Engineer: The target is a DUF4333 domain-containing protein from Nocardioides: MRNHGLTLRLATSTGSVLLLGLLTACSATASSVEASELEKHVTDNVTAADGVDLAVECPEDLEAEVDATASCIVDDGEGQTGVRFTTTEVDGEEVSFETVPFLAPETLETALTGQLEEQGFDVSDLACAEELDGVKDETTECTATSQGEEGTIAVTVTEVDGLRVGFSWKVVA

The starting nanobody, numbered sequentially rather than by an antibody scheme, is: QVQLVESGGGLVQAGGSLRLSCAASGFTDSINLGAWYRQAPGKEREWVAAILSNLKLTKYADSVKGRFTISRDNAKNTVYLQMNSLKPEDTAVYYCYVYDERSYWGQGTQVTVSA

Folding the sequences together gives this model.
Amino acid sequence: MRNHGLTLRLATSTGSVLLLGLLTACSATASSVEASELEKHVTDNVTAADGVDLAVECPEDLEAEVDATASCIVDDGEGQTGVRFTTTEVDGEEVSFETVPFLAPETLETALTGQLEEQGFDVSDLACAEELDGVKDETTECTATSQGEEGTIAVTVTEVDGLRVGFSWKVVA
Amino acid sequence: QVQLVESGGGLVQAGGSLRLSCAASGFTDSINLGAWYRQAPGKEREWVAAILSNLKLTKYADSVKGRFTISRDNAKNTVYLQMNSLKPEDTAVYYCYVYDERSYWGQGTQVTVSA
């Protein structure tokens, strides 16, 4: 019943014929794309500014199954951008994928806090619930409190240039 | 086409008052953030005060707290800076700043406070 500590009560043993058959069918044989290969793809396809070293970390392999995802974090020393890989096609051992840059909630929270503090506003409890995909006009909302006044901040993607996601923000009622 | 036009600067004696205005045109709705900066001769531009539209929040640099008041009139899309108890160290070019999608700067208006 449970995937991590359970055998099937259907009288299957460890590695039952059905489970072995599934392992054989799982030799449908598509390999994953290793995390190091994802990192290399990002490094090979991203142009850094002169003198900037990119730090790329991909904690997981990308499964060779259509719609599987894996995310990487790219750090240029000034900020972080996520890159989400999505498998689009599997053809034998060849895995095709697309990438979408994104801003993680923590990245948005840091950036918005900094921009509000530049204008003298001390913010507390700034929280962004969702990632913001690097797709022009994509939006998310964050909440913050300043001077006892709670507010909602709309964040909108205004520009996407490679892995650079530009956004604007506006306090909404 | 966005334009910020400052007005209300001038010469005033210490202890006097001035009211600066920043008329913002070319926006389709209320501006998000309005602010004033100032730059004295030979110094870097410094932030003075800011106002957020939808939080009704205002903030001030310590050097002007209690003397300056930032406000706005959404019907006119105008940001104001009421400056009271002016001091010679308040002498500067005052710049209107608006953030709405991107940053916009006015041309500046001179404020001179004589002893």
């Amino acid at each position: 019943m449970r995937n991590h500590g359970l055998t099937l009560r259907l009288a299957t043993s460890t590695g039952s014929v059905l489970l072995l058959g599934l392992l054989t069918a799982c030799s449908a044989t598509a390999s994953s794309v290793e995390a190091s290969e994802l990192e290399k793809h990002v490094t090979d396809n991203v142009t850094a500014a002169d003198g900037v070293d990119l730090a790329v970390e991909c904690p997981e392999d990308l499964e060779a199954e259509v719609d599987a995802t894996a995310s990487c974090i790219v750090d240029d020393g000034e900020g972080q951008t996520g890159v989400r890989f999505t498998t689009t096609e599997v053809d034998g051992e060849e895995v095709s994928f697309e990438t979408v840059p994104f801003l993680a909630p923590e990245t948005l929270e840091t950036a918005l806090t900094g921009q509000l503090e530049e204008q003298g506003f001390d913010v507390s409890d700034l929280a962004c619930a969702e990632e913001l995909d690097g797709v022009k006009d994509e939006t998310t909302e964050c909440t913050a409190t300043s001077q006892g006044e709670e507010g909602t901040i709309a964040v909108t993607v205004t520009e996407v240039d490679g892995l650079r996601v530009g956004f604007s923000w506006k306090v909404v009622a | 086409q966005v334009q910020l036009v400052e007005s209300g600067g001038g010469l005033v004696q210490a202890g006097g008052s001035l009211r600066l205005s920043c008329a913002a045109s070319g926006f389709t709705d209320s501006i998000n953030l309005g602010a004033w900066y100032r730059q004295a001769p030979g110094k870097e531009r410094e932030w003075v005060a800011a106002i957020l539209s939808n939080l009704k929040l205002t903030k001030y640099a310590d050097s002007v707290k209690g003397r300056f008041t930032i406000s706005r009139d959404n019907a006119k899309n105008t940001v104001y800076l009421q400056m009271n108890s002016l001091k010679p160290e308040d002498t500067a070019v005052y710049y209107c700043y608006v953030y709405d999608e991107r940053s916009y700067w006015g041309q500046g208006t001179q404020v001179t406070v004589s002893a």

Analyst: Every structure and binding outcome here is a computed prediction, with no assay behind it.

Engineer: The first mutant is I31P+N32D, in CDR1. Ile31 has no steady contact, while Asn32 hydrogen-bonds to the backbone of the target's Trp169 and Val171. Is this a better or a worse binder?

Analyst: A worse one, by prediction. Pro31 makes no steady contact either, and Asp32 only grazes the target. Aspartate lacks asparagine's hydrogen-bond donor, which may matter beside an exposed backbone, though proline could also distort the loop.

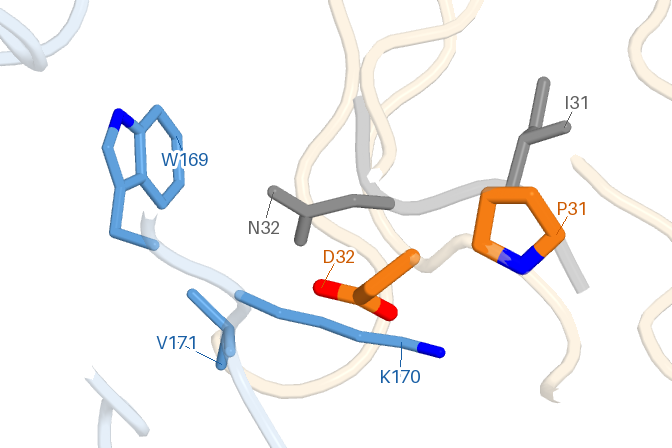
I31P+N32D beside target Trp169, Lys170 and Val171, with old side chains gray, new ones orange and target residues blue. In every panel, a dashed line is a polar contact in that particular model; the discussion ignores those that don't recur across predictions.

Engineer: N32M+A35F replaces that asparagine along with CDR1's Ala35, which brushes the target's Gln119. Gain or loss?

Analyst: Seemingly a large loss, with no reliable pose predicted. Methionine cannot reproduce the amide's hydrogen bonds, and phenylalanine may be too bulky; either could be responsible.

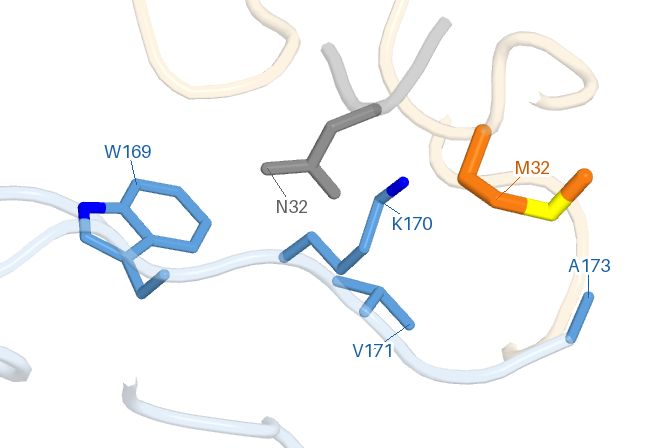
N32M near target Trp169, Lys170, Val171 and Ala173.

Engineer: Ser30 in CDR1 hydrogen-bonds through its backbone to the target's Lys170. Would S30F improve our hit?

Analyst: Yes, a predicted improvement, and it becomes the current lead. Phe30 keeps that bond and also rests against Lys170. The ring probably benefits from covering the lysine's long hydrocarbon stem.

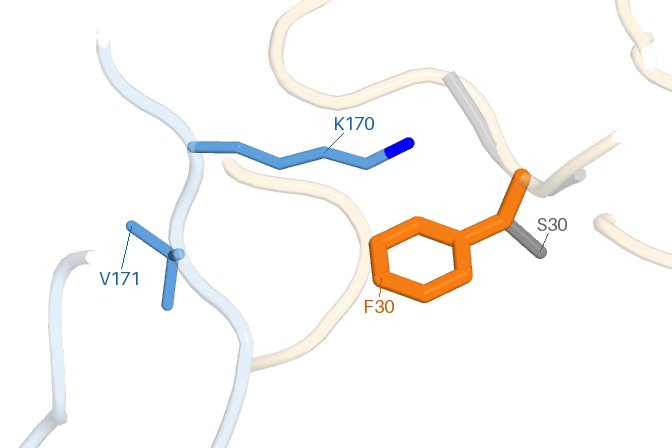
S30F beside target Lys170 and Val171, with the old binder overlaid on the new pose.

Engineer: CDR1's Leu33 touches the target's Gln119 and Trp169, while CDR3's Tyr99 lies against Trp169 and hydrogen-bonds to its backbone. What's the outcome of L33I+Y99R?

Analyst: A steep reduction in predicted binding, and no dependable pose. Isoleucine branches closer to the backbone and arginine trades a ring for a charge, so either might spoil the fit around Trp169.

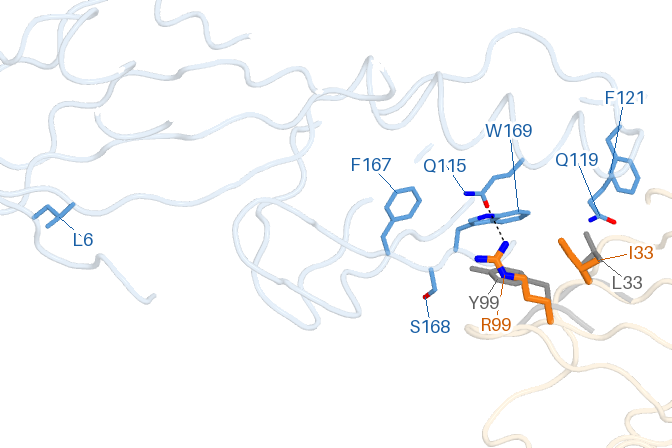
L33I+Y99R with target residues including Gln119, Phe121 and Trp169.

Engineer: Asn54 in CDR2 hydrogen-bonds to the backbone of the target's Val171 and Val172. Does N54Y make a better or a worse binder?

Analyst: Neither; predicted binding stays comparable. Tyr54 gives up those bonds but lies along the target's Val171, Val172 and Ala173, so wider nonpolar contact may compensate. The lead keeps Asn54.

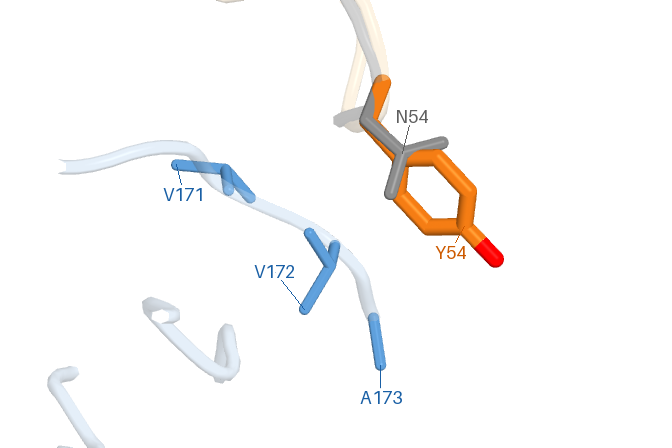
N54Y beside target Val171, Val172 and Ala173.

Engineer: Ser103 in CDR3 has no steady contact with the target. Is S103D a gain or a loss?

Analyst: Seemingly a wash in the model, so it isn't kept. Asp103 also stays unengaged, which likely explains the indifference, although the binder's Leu57 loses contact with the target's Phe121.

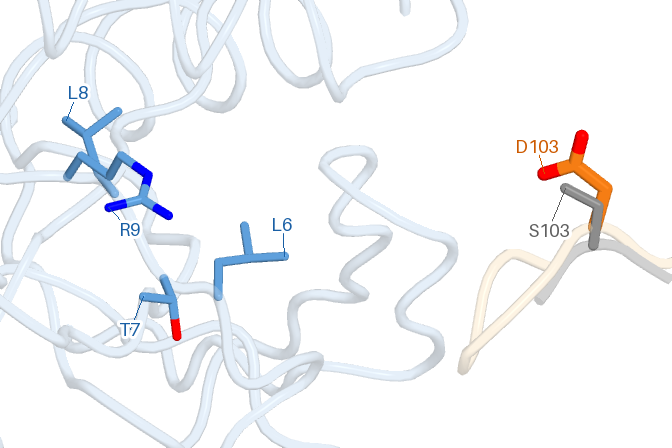
S103D with target Leu6, Thr7, Leu8 and Arg9.

Engineer: N32R changes only the asparagine that bonds to the target's Trp169 and Val171 backbone. Would it improve on the current lead?

Analyst: No, a severe predicted setback, with no convincing pose. This isolates position 32. Arginine can donate hydrogen bonds, but it is long and positive beside the target's Lys170. A short, neutral amide appears to suit this strand, consistent with the aspartate and methionine mutants.

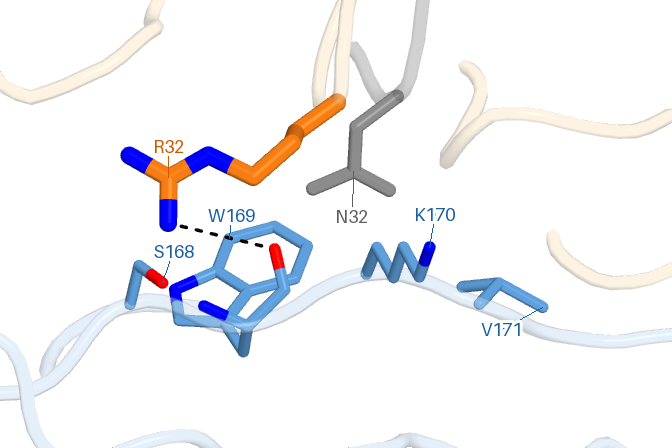
N32R near target Ser168, Trp169, Lys170 and Val171.

Engineer: In CDR2, Ala50 touches the target's Phe121, and Lys59 lies against its Gly120 and Phe121. What comes of A50K+K59D?

Analyst: A reduction in modelled binding. Lys50 hydrogen-bonds to the backbone of the target's Gln119 and Gly120, while Asp59 merely skims its Gln147. The pose shifts, and despite new contacts elsewhere, framework Tyr37 loses its hydrogen bond to Gln119 and framework Trp47 leaves Gln119 and Gly120. Those losses may outweigh the gains, but neither swap can be singled out.

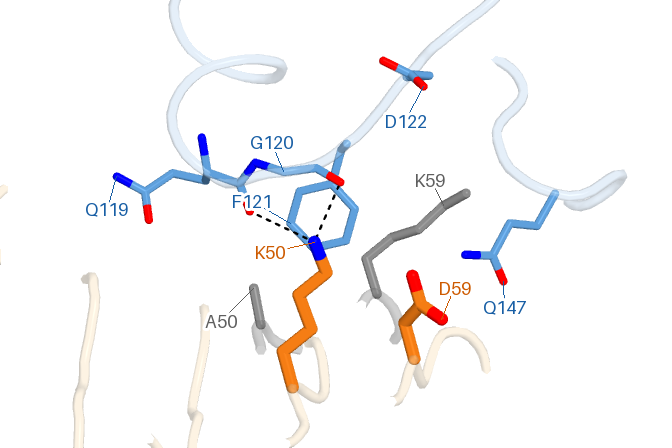
A50K+K59D with target Gln119, Gly120, Phe121, Asp122 and Gln147.

Engineer: CDR2's Thr58 makes only glancing contact with the target's Phe121 and Gln147. Better or worse with T58V?

Analyst: Worse, the prediction says. Val58 makes the same faint contacts, while the binder's Leu52 loses touch with the target's Leu116. Threonine's hydroxyl might help shape CDR2, but the contacts don't settle it.

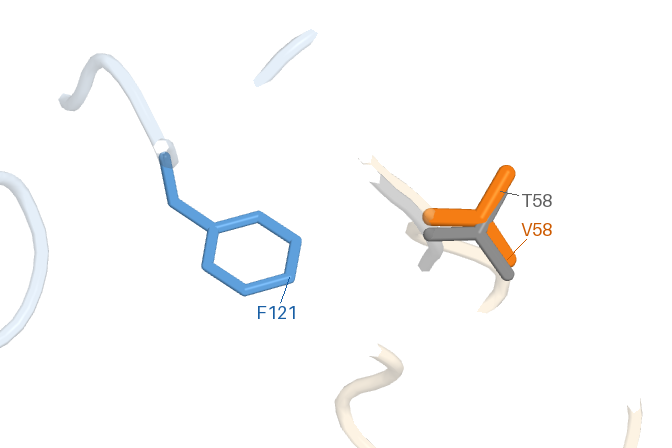
T58V beside target Phe121.

Engineer: A50V enlarges just the alanine resting on the target's Phe121. Gain or loss?

Analyst: Seemingly a loss of predicted binding. Val50 still touches Phe121, and the binder's Lys59 gains a hydrogen bond to the target's Gly120 backbone. However, Tyr37 and Trp47 release the target's Gln119, and the binder's Asp29 loses its salt bridge to Lys170. As with lysine here, extra bulk may unseat the framework.

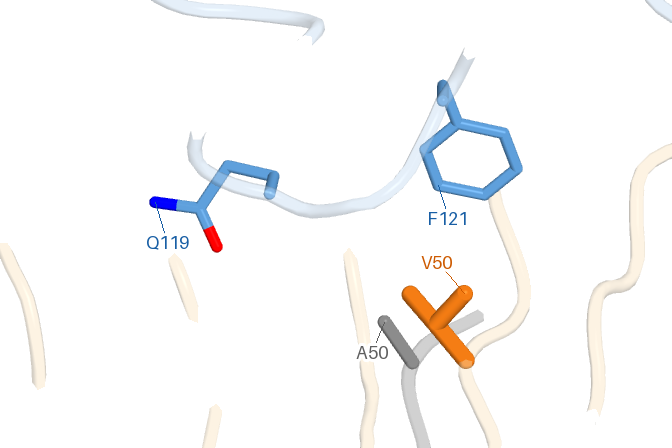
A50V beside target Gln119 and Phe121.

Engineer: Y99D replaces the tyrosine that both leans on the target's Trp169 and bonds to its backbone. Would that improve our hit?

Analyst: No, it's a major setback in the model, which finds no trustworthy pose. Tyr99 matters in its own right, probably because it offers both a broad ring and a hydroxyl that can donate a hydrogen bond. Aspartate has neither.

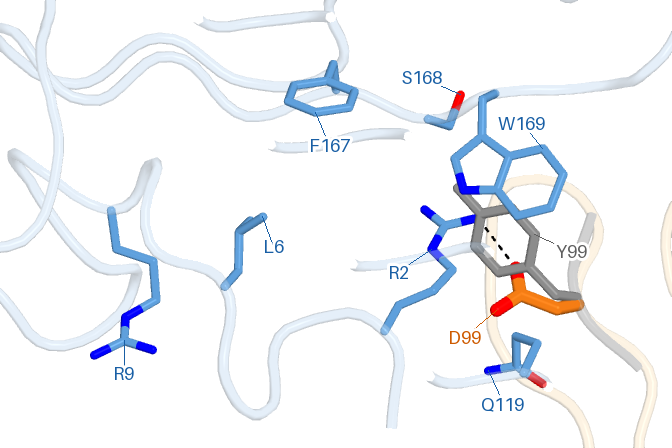
Y99D with target residues including Phe167, Ser168 and Trp169.

Engineer: Y99H+D100S changes that tyrosine and its CDR3 neighbour Asp100, which forms a salt bridge with the target's Lys170. What's the outcome?

Analyst: A sharp predicted reduction. His99 still touches and hydrogen-bonds to Trp169, but no longer to its backbone, and Ser100 hardly reaches the target. The binder's Phe30 and Asn54 also lose bonds to Lys170 and Val172, respectively. Histidine may be too short to replace tyrosine, though the swaps aren't separated here.

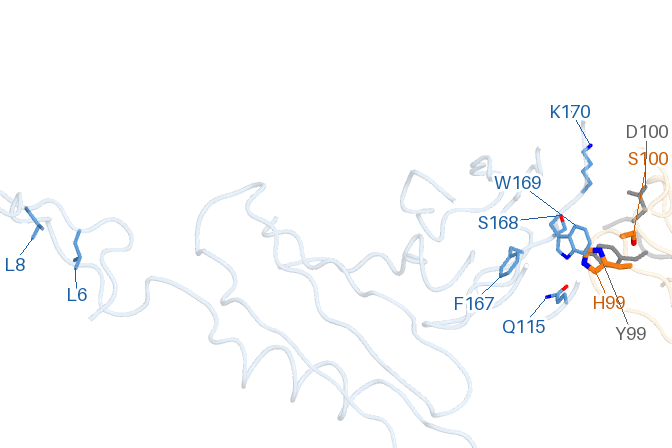
Y99H+D100S with target residues including Ser168, Trp169 and Lys170.

Engineer: What about L33Y, at the leucine touching the target's Gln119 and Trp169: better or worse?

Analyst: Much worse, as computed. Tyr33 hydrogen-bonds to Gln119's side chain and backbone, and adds contact with the target's Phe121. Yet the binder's Tyr37 and Trp47 lose their hold on Gln119 and Gly120. The larger ring seems to win its contacts at the framework's expense.

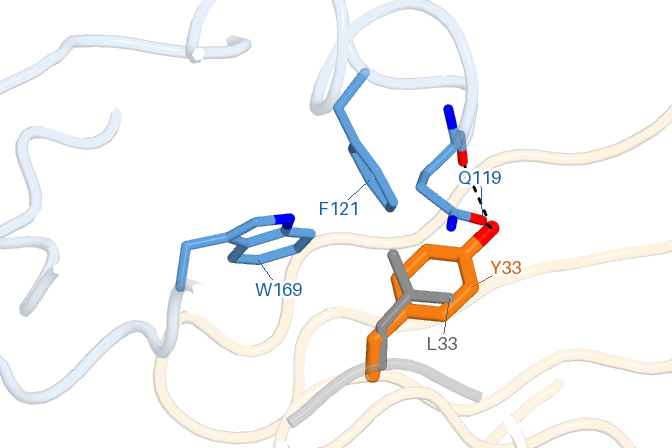
L33Y beside target Gln119, Phe121 and Trp169.

Engineer: K59L removes the charge from the lysine lying against the target's Gly120 and Phe121. Gain or loss?

Analyst: Seemingly a loss, going by the prediction. Leu59 touches the same pair, but the Tyr37 and Trp47 contacts disappear again, despite gains elsewhere. Lysine's reach or charge may help position the binder, which would also fit the mutant carrying aspartate here.

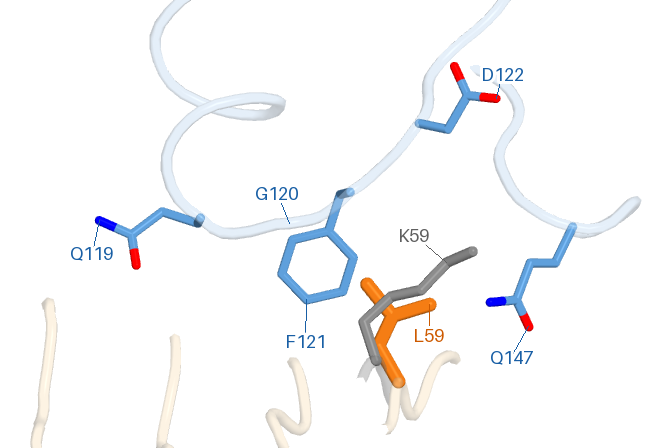
K59L with target Gln119, Gly120, Phe121, Asp122 and Gln147.

Engineer: CDR2's Leu52 nestles against the target's Leu116, Phe121 and Trp169, and our Asp100 pairs with its Lys170. Would L52P+D100E improve on the current lead?

Analyst: No, a large predicted setback, without a credible pose. Glutamate keeps the charge, whereas proline shortens a hydrophobic side chain and constrains the backbone. That makes L52P the likelier cause, but it isn't isolated.

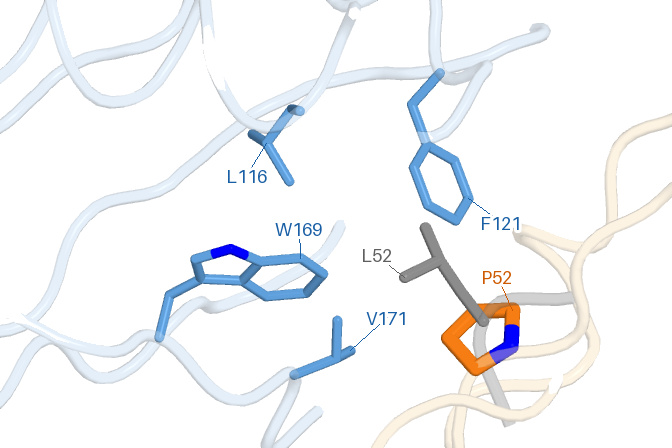
L52P near target Leu116, Phe121, Trp169 and Val171.

Engineer: N54K+D100N replaces the asparagine bonded to the target's Val171 and Val172 backbone, and the aspartate paired with its Lys170. What's the outcome?

Analyst: An improvement in predicted binding, so both swaps join the lead. Lys54 stretches along the target's Val171, Val172 and Ala173, while Asn100 only brushes Lys170. That salt bridge is evidently dispensable here, perhaps because the binder's Asp29 still pairs with Lys170. Tyrosine at 54 touched the same residues without a gain, so contacts alone don't explain this, and neither swap earns sole credit.

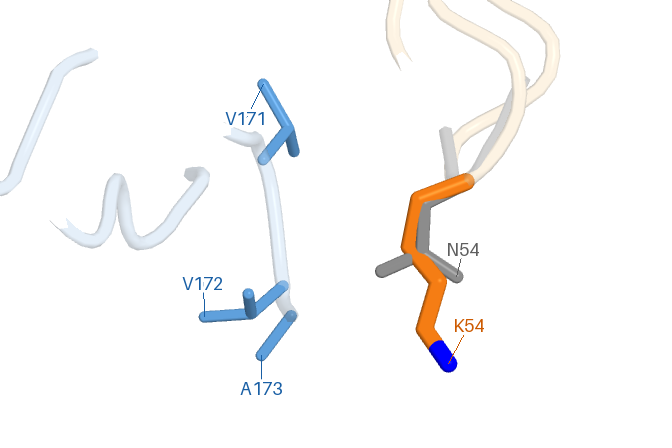
N54K beside target Val171, Val172 and Ala173.

Engineer: Which design is best overall?

Analyst: The one carrying S30F+N54K+D100N: QVQLVESGGGLVQAGGSLRLSCAASGFTDFINLGAWYRQAPGKEREWVAAILSKLKLTKYADSVKGRFTISRDNAKNTVYLQMNSLKPEDTAVYYCYVYNERSYWGQGTQVTVSA

It is predicted to bind far better than the starting nanobody, with moderate confidence in the modelled interface.

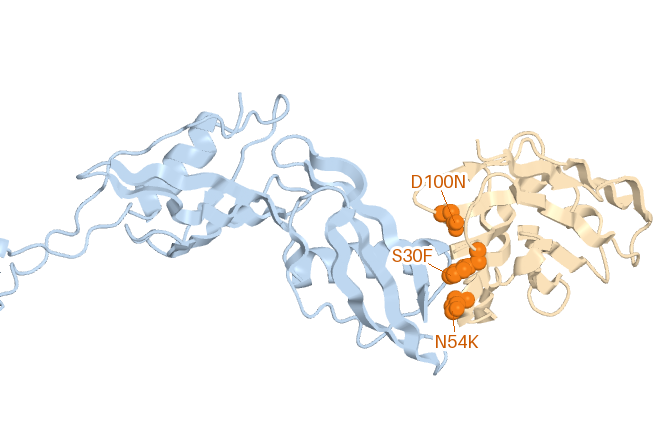
The final complex, with the target pale blue, the binder pale orange and side chains differing from the start as orange spheres.

Engineer: So what does this target want from a binder?

Analyst: The predictions favor gripping two neighbouring regions. Along the target's strand from Trp169 to Ala173, they favor the binder's short amide at Asn32 and hydroxyl-bearing ring at Tyr99, both bonding to the backbone. They also favor Phe30 against Lys170, with Asp29 supplying a countercharge. Position 54 accepts long side chains, and position 100 need not be acidic.

Around the target's Gln119, Gly120 and Phe121, they favor a close fit: the binder's small Ala50, leucines at 33 and 52, Lys59 and Thr58, with framework Tyr37 and Trp47 left in contact. They disfavor charged replacements at 32 or 99, added bulk at 33 or 50, and swaps that gain local hydrogen bonds while pulling the framework away from Gln119.